A lone glutamate stands out among the lysines at this site on MazF, a toxin-family protein from the Patescibacteria group. It sits on a strand, with loops and a short helical stretch nearby. Here a nanobody is altered step by step against that surface. All structures and changes in binding are computed, not measured.

Target sequence: MFYKIILIDFAFAESNNSKLRPALTLTKPSKQFGDLIVAAITSNILRKPQPGDVRIEKDDQDFVKTGLKTSSIIRLNKLVTIHVSRVKNELGVLPQKYHMNIHKGIKAVLSLS

Starting nanobody: EVQLVESGGGLVQPGGSLRLSCAASGFTVSTYRMAWFRQAPGKEREGVSGIVISLEYTYYADSVKGRFTISSDNAKNTVYLQMNSLRPEDTAVYYCARFGLDGGVIGLFGGFEYWGKGTLVTVSS

Numbering is sequential along each chain, without antibody conventions. Every substitution is in one of the nanobody's binding loops, CDR1 to CDR3.

## Step 1: Positions 31 and 105

What do Thr31Ala in CDR1 and Val105Gly in CDR3 do together?

Result: Predicted affinity holds about level, and the starting design remains the current lead. Alanine gives up threonine's packing against target Glu90 but keeps the hydrogen bond between their backbones, which needs no side chain. Position 105 has no steady target contact either way.

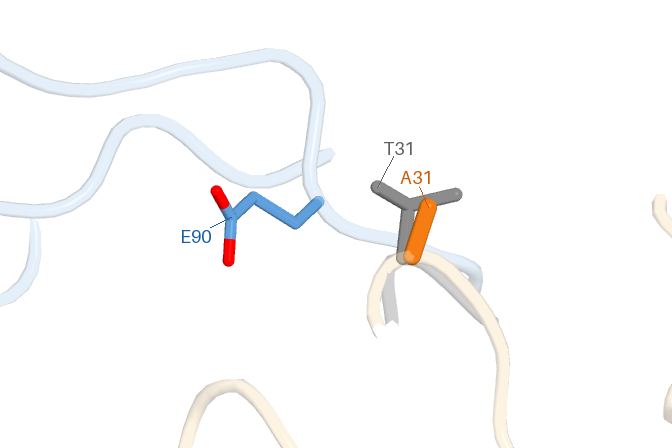
Thr31Ala beside target Glu90, with the old side chain gray, the new one orange and target residues blue. Here and below, any dashes link polar atoms that lie close in one sampled model; some don't hold up in repeat predictions, and the text doesn't count them.

## Step 2: Positions 30 and 99

How does the design fare with Ser30Arg in CDR1 and Phe99Ile in CDR3?

Result: It ranks higher and becomes the current lead. Serine only grazes target Glu90, whereas arginine forms a salt bridge with it, despite approaching the target's positive Lys4. Isoleucine loses phenylalanine's contact with target Lys88, and binder Leu108 leaves target Ser85. Either substitution could be responsible for the gain.

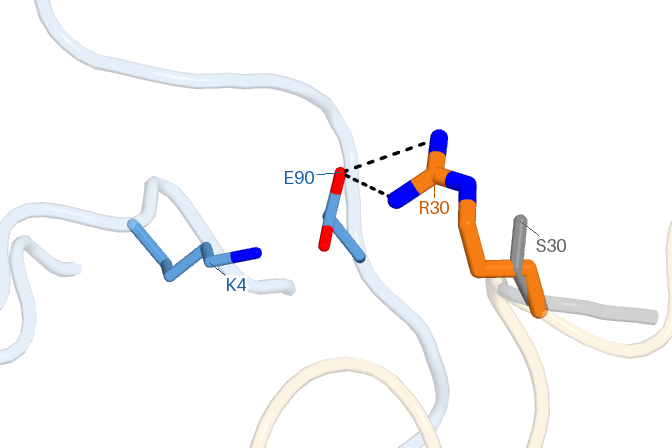
Ser30Arg with target Lys4 and Glu90.

## Step 3: Positions 33 and 55

What follows from Arg33Gly in CDR1 and Leu55Phe in CDR2?

Result: Predicted affinity decreases sharply, and no reliable binding mode emerges. In the current lead, Arg33 hydrogen-bonds to the target backbone at Ser85 and Val87, which glycine has no side chain to reach. Leu55 nestles among target Phe2, Pro29 and Val87, where a rigid ring may fit poorly.

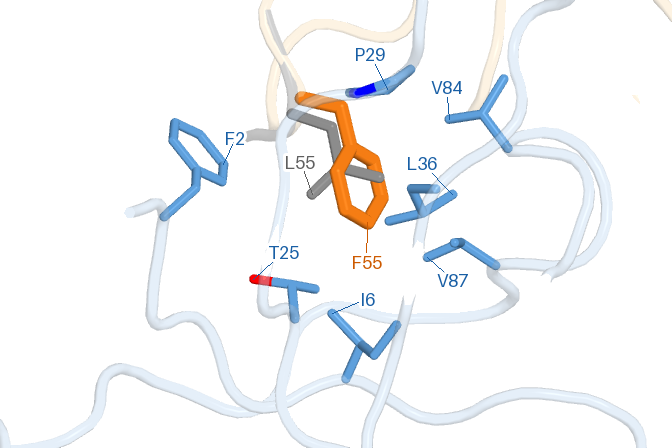
Leu55Phe among target residues including Phe2, Pro29 and Val87.

## Step 4: Position 99

What happens with Ile99Glu alone?

Result: The variant ranks far lower and cannot be placed with confidence. Isoleucine has no steady target contact, so lost packing against the target is no explanation. An acid might seem suited to the target's nearby Lys88, but perhaps this position is too enclosed for a charge.

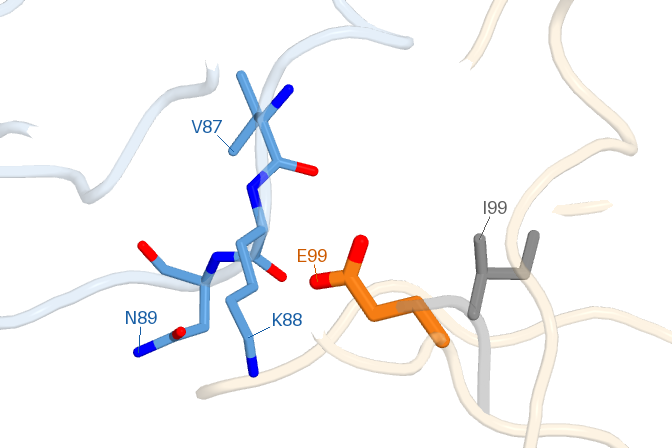
Ile99Glu, laid onto the earlier design's pose, near target Val87, Lys88 and Asn89.

## Step 5: Positions 54 and 55

What is the effect of Ser54Trp with Leu55Phe?

Result: Predicted affinity decreases steeply, leaving the pose uncertain. In the current lead, little Ser54 lies against target Glu90 while its backbone hydrogen-bonds to target Lys4. Adjacent aromatic rings may crowd this part of CDR2.

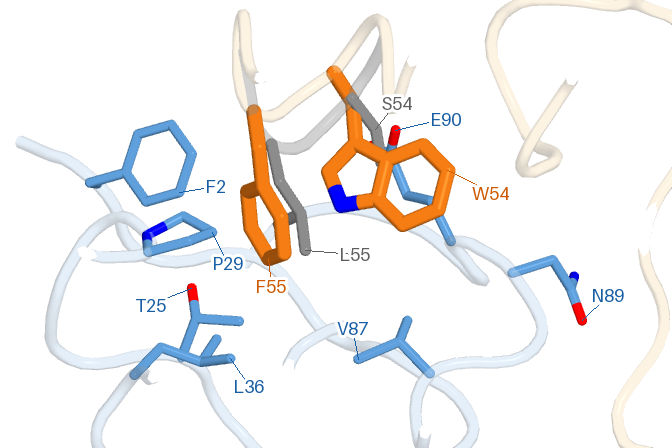
Leu55Phe and Ser54Trp with target residues including Phe2, Pro29, Val87 and Glu90.

## Step 6: Positions 101 and 108

How does CDR3 respond to Leu101Gly and Leu108Phe?

Result: This pair ranks much lower. Leu101 rests against target Arg86 and Lys88, while glycine merely brushes target Asp9 and Lys88. Phe108 keeps target His83 and adds Val84, and binder Glu113 gains a salt bridge with target Lys88. These additions may not offset the lost leucine packing or a floppier loop.

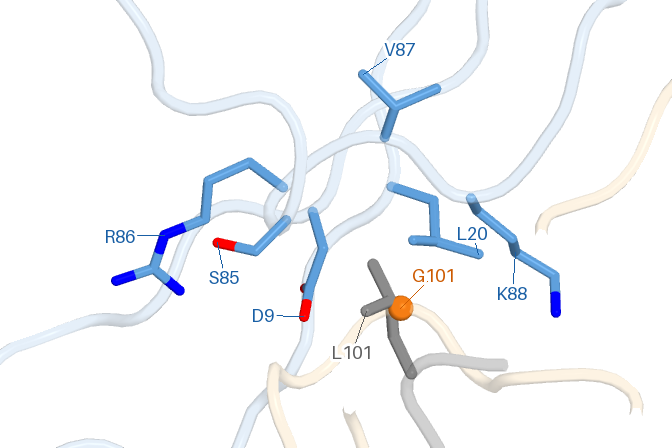
Leu101Gly with target residues including Asp9, Arg86 and Lys88.

## Step 7: Positions 30 and 55

Where do Arg30Trp and Leu55Trp take the design?

Result: It ranks far lower, with no dependable pose. Tryptophan cannot reproduce Arg30's salt bridge with target Glu90, and it may be too bulky for Leu55's place by target Phe2, Pro29 and Val87.

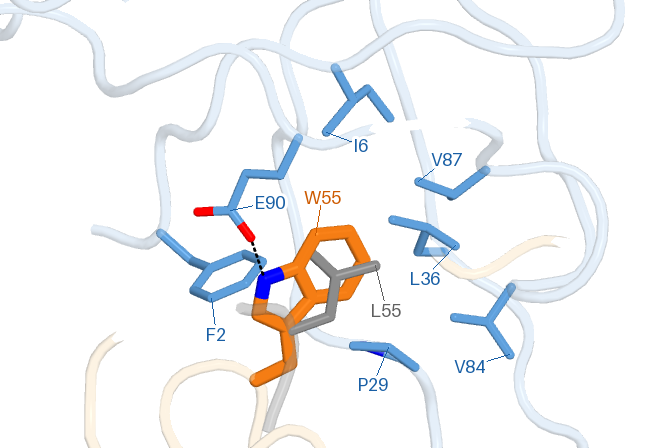
Leu55Trp with target residues including Phe2, Pro29 and Val87.

## Step 8: Position 31

What does Thr31Ala do by itself?

Result: Predicted affinity increases, making this the current lead. Again the backbone hydrogen bond with target Glu90 survives while the threonine packing goes, so the contacts do not explain the gain. The difference from step 1 could reflect either the changed background or the absence of Val105Gly.

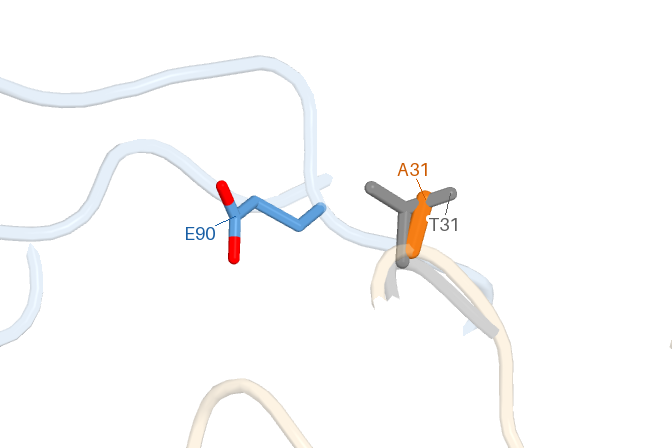
Thr31Ala next to target Glu90.

## Step 9: Positions 32, 99 and 105

What comes of combining Tyr32Trp, Ile99Asn and Val105Gly?

Result: The combination ranks higher, and all three substitutions enter the current lead. In CDR1, tryptophan lies against target Asn89 as tyrosine did. Isoleucine only skims target Lys88, but asparagine's neutral amide hydrogen-bonds to its backbone. Position 105 still has no steady contact.

Binder Leu101 shifts from target Lys88 to Leu20, and binder Tyr57 leaves target Lys31. The new hydrogen bond plausibly helps, though no substitution is isolated.

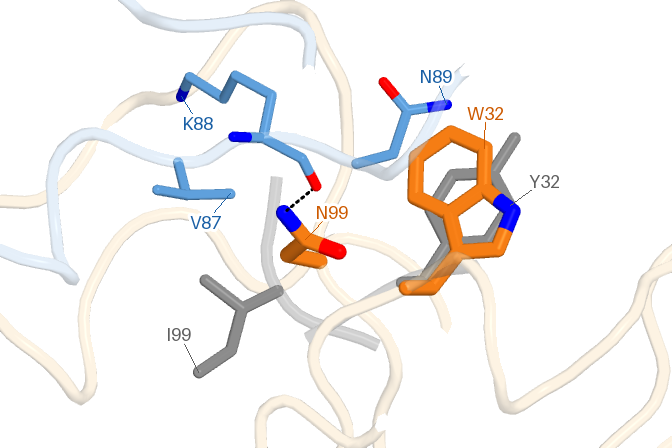
Tyr32Trp and Ile99Asn with target Val87, Lys88 and Asn89.

## Step 10: Position 57

How does Tyr57Ala in CDR2 compare?

Result: Predicted affinity decreases. Alanine retains target Pro29 and Val84 but loses Gly34. Binder Glu56 also loses its salt bridge with target Lys28, and binder Leu55 parts from target Val87. Although binder Arg33 and Val52 gain contacts, the changes suggest that tyrosine helps seat CDR2.

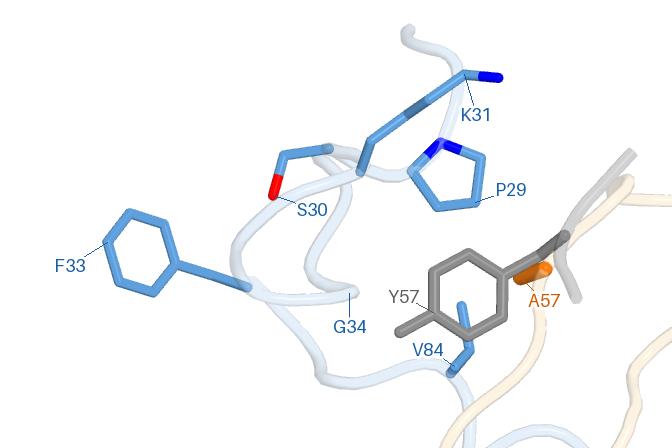
Tyr57Ala with target residues including Pro29, Gly34 and Val84.

## Step 11: Positions 55, 100 and 107

What do Leu55Tyr, Gly100Asp and Gly107His bring?

Result: The design ranks much lower, and its placement is unreliable. Tyrosine puts a larger, partly polar group into Leu55's hydrophobic surroundings. The CDR3 glycines make only glancing contact with target Lys88 and Ser85, but side chains there could disturb the loop's shape.

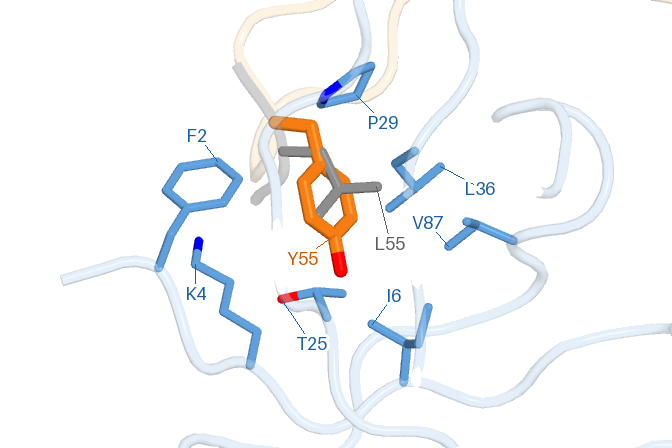
Leu55Tyr with target residues including Phe2, Pro29 and Val87.

## Step 12: Positions 57 and 99

How do Tyr57Phe and Asn99Ser play out?

Result: Together they rank lower. Phenylalanine keeps target Pro29, Gly34 and Val84 and adds Lys31, while serine still hydrogen-bonds to the backbone of target Lys88. The contacts leave this decline unexplained.

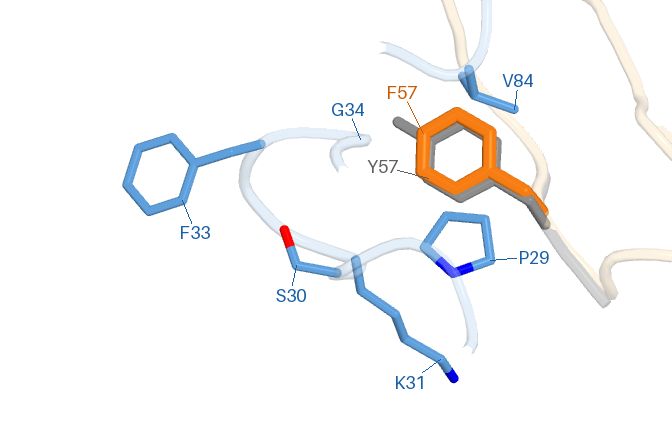
Tyr57Phe with target residues including Pro29, Lys31, Gly34 and Val84.

## Step 13: Position 30

What difference does Arg30Phe make?

Result: Predicted affinity is essentially unchanged, and the current lead keeps arginine. Phenylalanine only lightly meets target Lys4 and Glu90. Losing the salt bridge may be balanced by relieving repulsion from Lys4, which cautions against crediting that bridge for step 2.

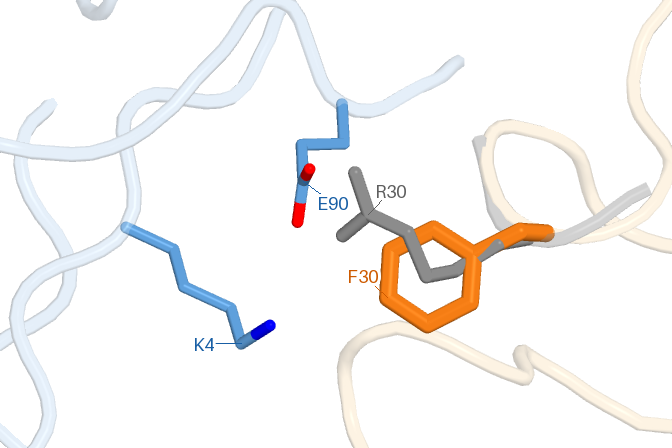
Arg30Phe with target Lys4 and Glu90.

## Step 14: Positions 31, 32 and 54

What happens under Ala31His, Trp32Thr and Ser54Asn?

Result: Predicted affinity decreases greatly. Histidine adds a hydrogen bond and packing with target Glu90, but threonine hardly reaches target Asn89. Asn54 keeps serine's hydrogen bond to Glu90 while losing the backbone bond to target Lys4. Binder Leu101 also leaves target Leu20, and binder Arg33 nears the like charge of target Lys88. These costs may outweigh histidine's additions.

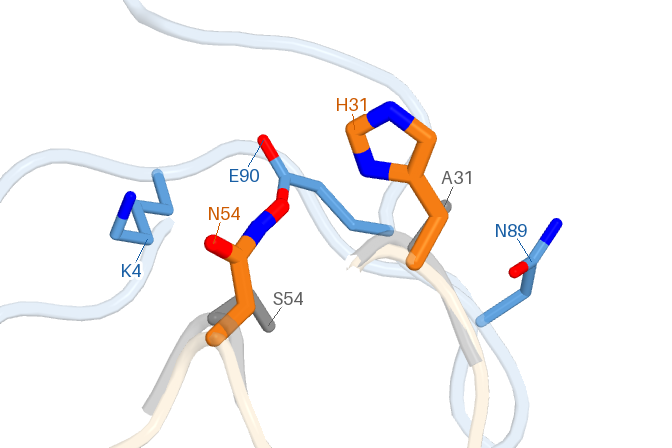
Ser54Asn and Ala31His with target Lys4, Asn89 and Glu90.

## Step 15: Position 55

What does Leu55Gly do on its own?

Result: The variant ranks far lower, without a trustworthy pose. Glycine removes the side chain that meets target Phe2, Pro29 and Val87, and may loosen CDR2. Alongside the aromatic variants, this suggests a spot that needs filling but has limited room.

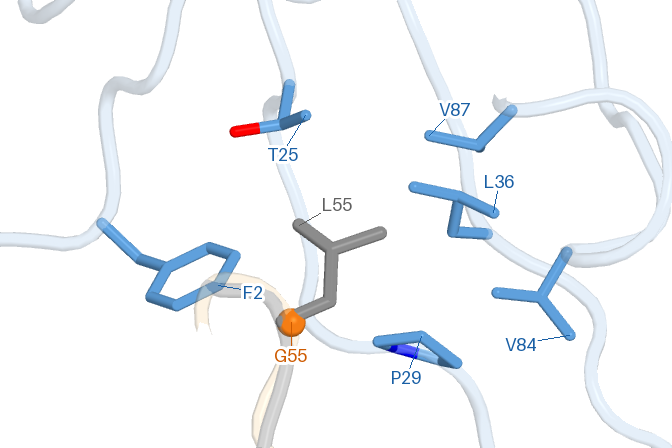
Leu55Gly, laid onto the earlier design's pose, with target residues including Phe2, Pro29 and Val87.

## Step 16: Positions 54 and 57

What is the outcome of Ser54Ile with Tyr57Trp?

Result: Predicted affinity decreases substantially. Isoleucine still touches target Glu90 but loses the hydrogen bonds to it and to target Lys4. Tryptophan keeps tyrosine's partners and hydrogen-bonds to the backbone of target Ser30, while binder Leu55 gains target Leu36. The lost bonds at 54 are a plausible cause, though not an isolated one.

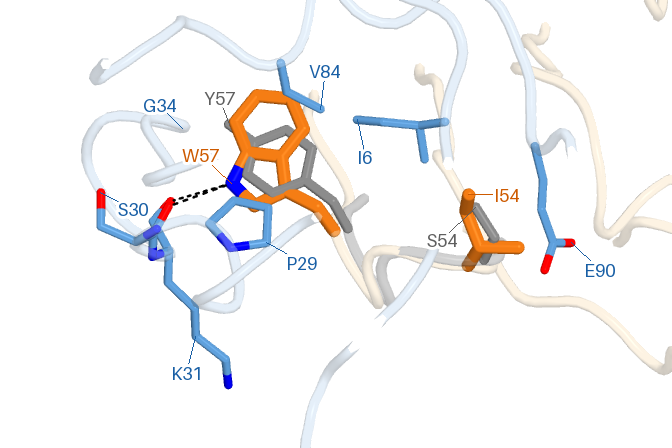
Tyr57Trp and Ser54Ile with target residues including Pro29, Ser30, Val84 and Glu90.

## Step 17: Positions 32, 33 and 101

How do Trp32Asn, Arg33Thr and Leu101Ile perform?

Result: They rank much lower. Tryptophan's packing against target Asn89 dwindles to a light touch, threonine loses arginine's hydrogen bond to the backbone of target Ser85, and isoleucine just grazes target Leu20. Each loosens a contact, so the cost may be shared.

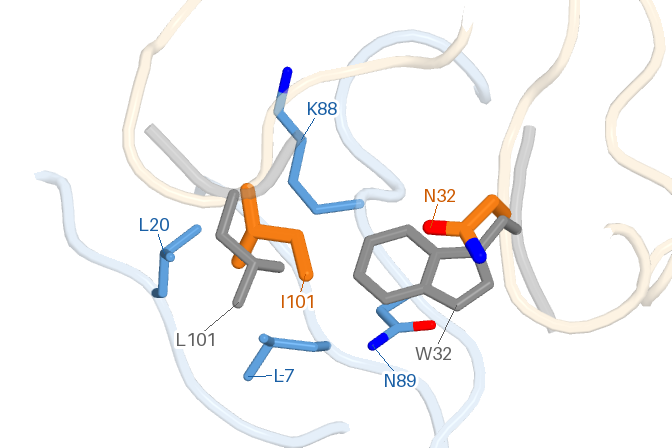
Leu101Ile and Trp32Asn with target Leu7, Leu20, Lys88 and Asn89.

## What this target wants

The best design comes from step 9. It carries Ser30Arg, Thr31Ala, Tyr32Trp, Phe99Asn and Val105Gly, ranks far higher than the start and has a confidently predicted interface.

Final nanobody: EVQLVESGGGLVQPGGSLRLSCAASGFTVRAWRMAWFRQAPGKEREGVSGIVISLEYTYYADSVKGRFTISSDNAKNTVYLQMNSLRPEDTAVYYCARNGLDGGGIGLFGGFEYWGKGTLVTVSS

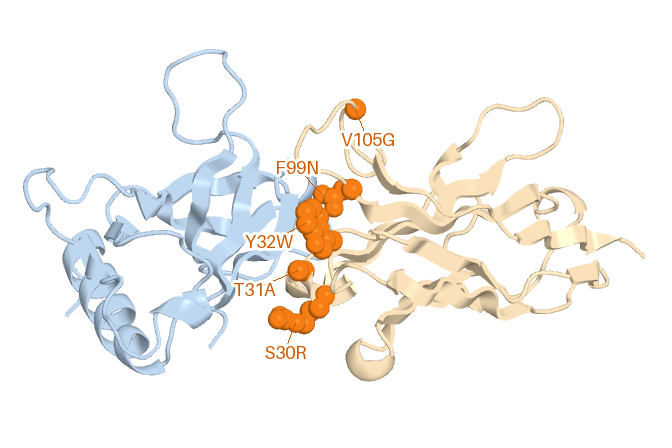
The final complex, with the target pale blue, the binder pale orange and side chains that differ from the start as orange spheres.

In CDR2, the predictions favor leucine at 55 against target Phe2, Pro29 and Val87, and tyrosine at 57 over target Pro29, Gly34 and Val84. Small, polar Ser54 links target Lys4 and Glu90, and Glu56 pairs with target Lys28.

Along the target's stretch from Ser85 to Glu90, they favor hydrogen bonds to the backbone, supplied by binder Ala31, Arg33 and Asn99. Tryptophan at 32 covers target Asn89, while leucines at 101 and 108 meet target Leu20 and His83. Position 30 accepts arginine or phenylalanine. The preferences at 32, 33, 54, 101 and 108 rest only on combined substitutions.

The predictions argue most directly against glycine at 55, alanine at 57 and glutamate at 99. Aromatics at 55 and larger residues at 54 also look risky, though always tested in company. Extra contacts alone are a poor guide, since several variants gain them and still rank lower.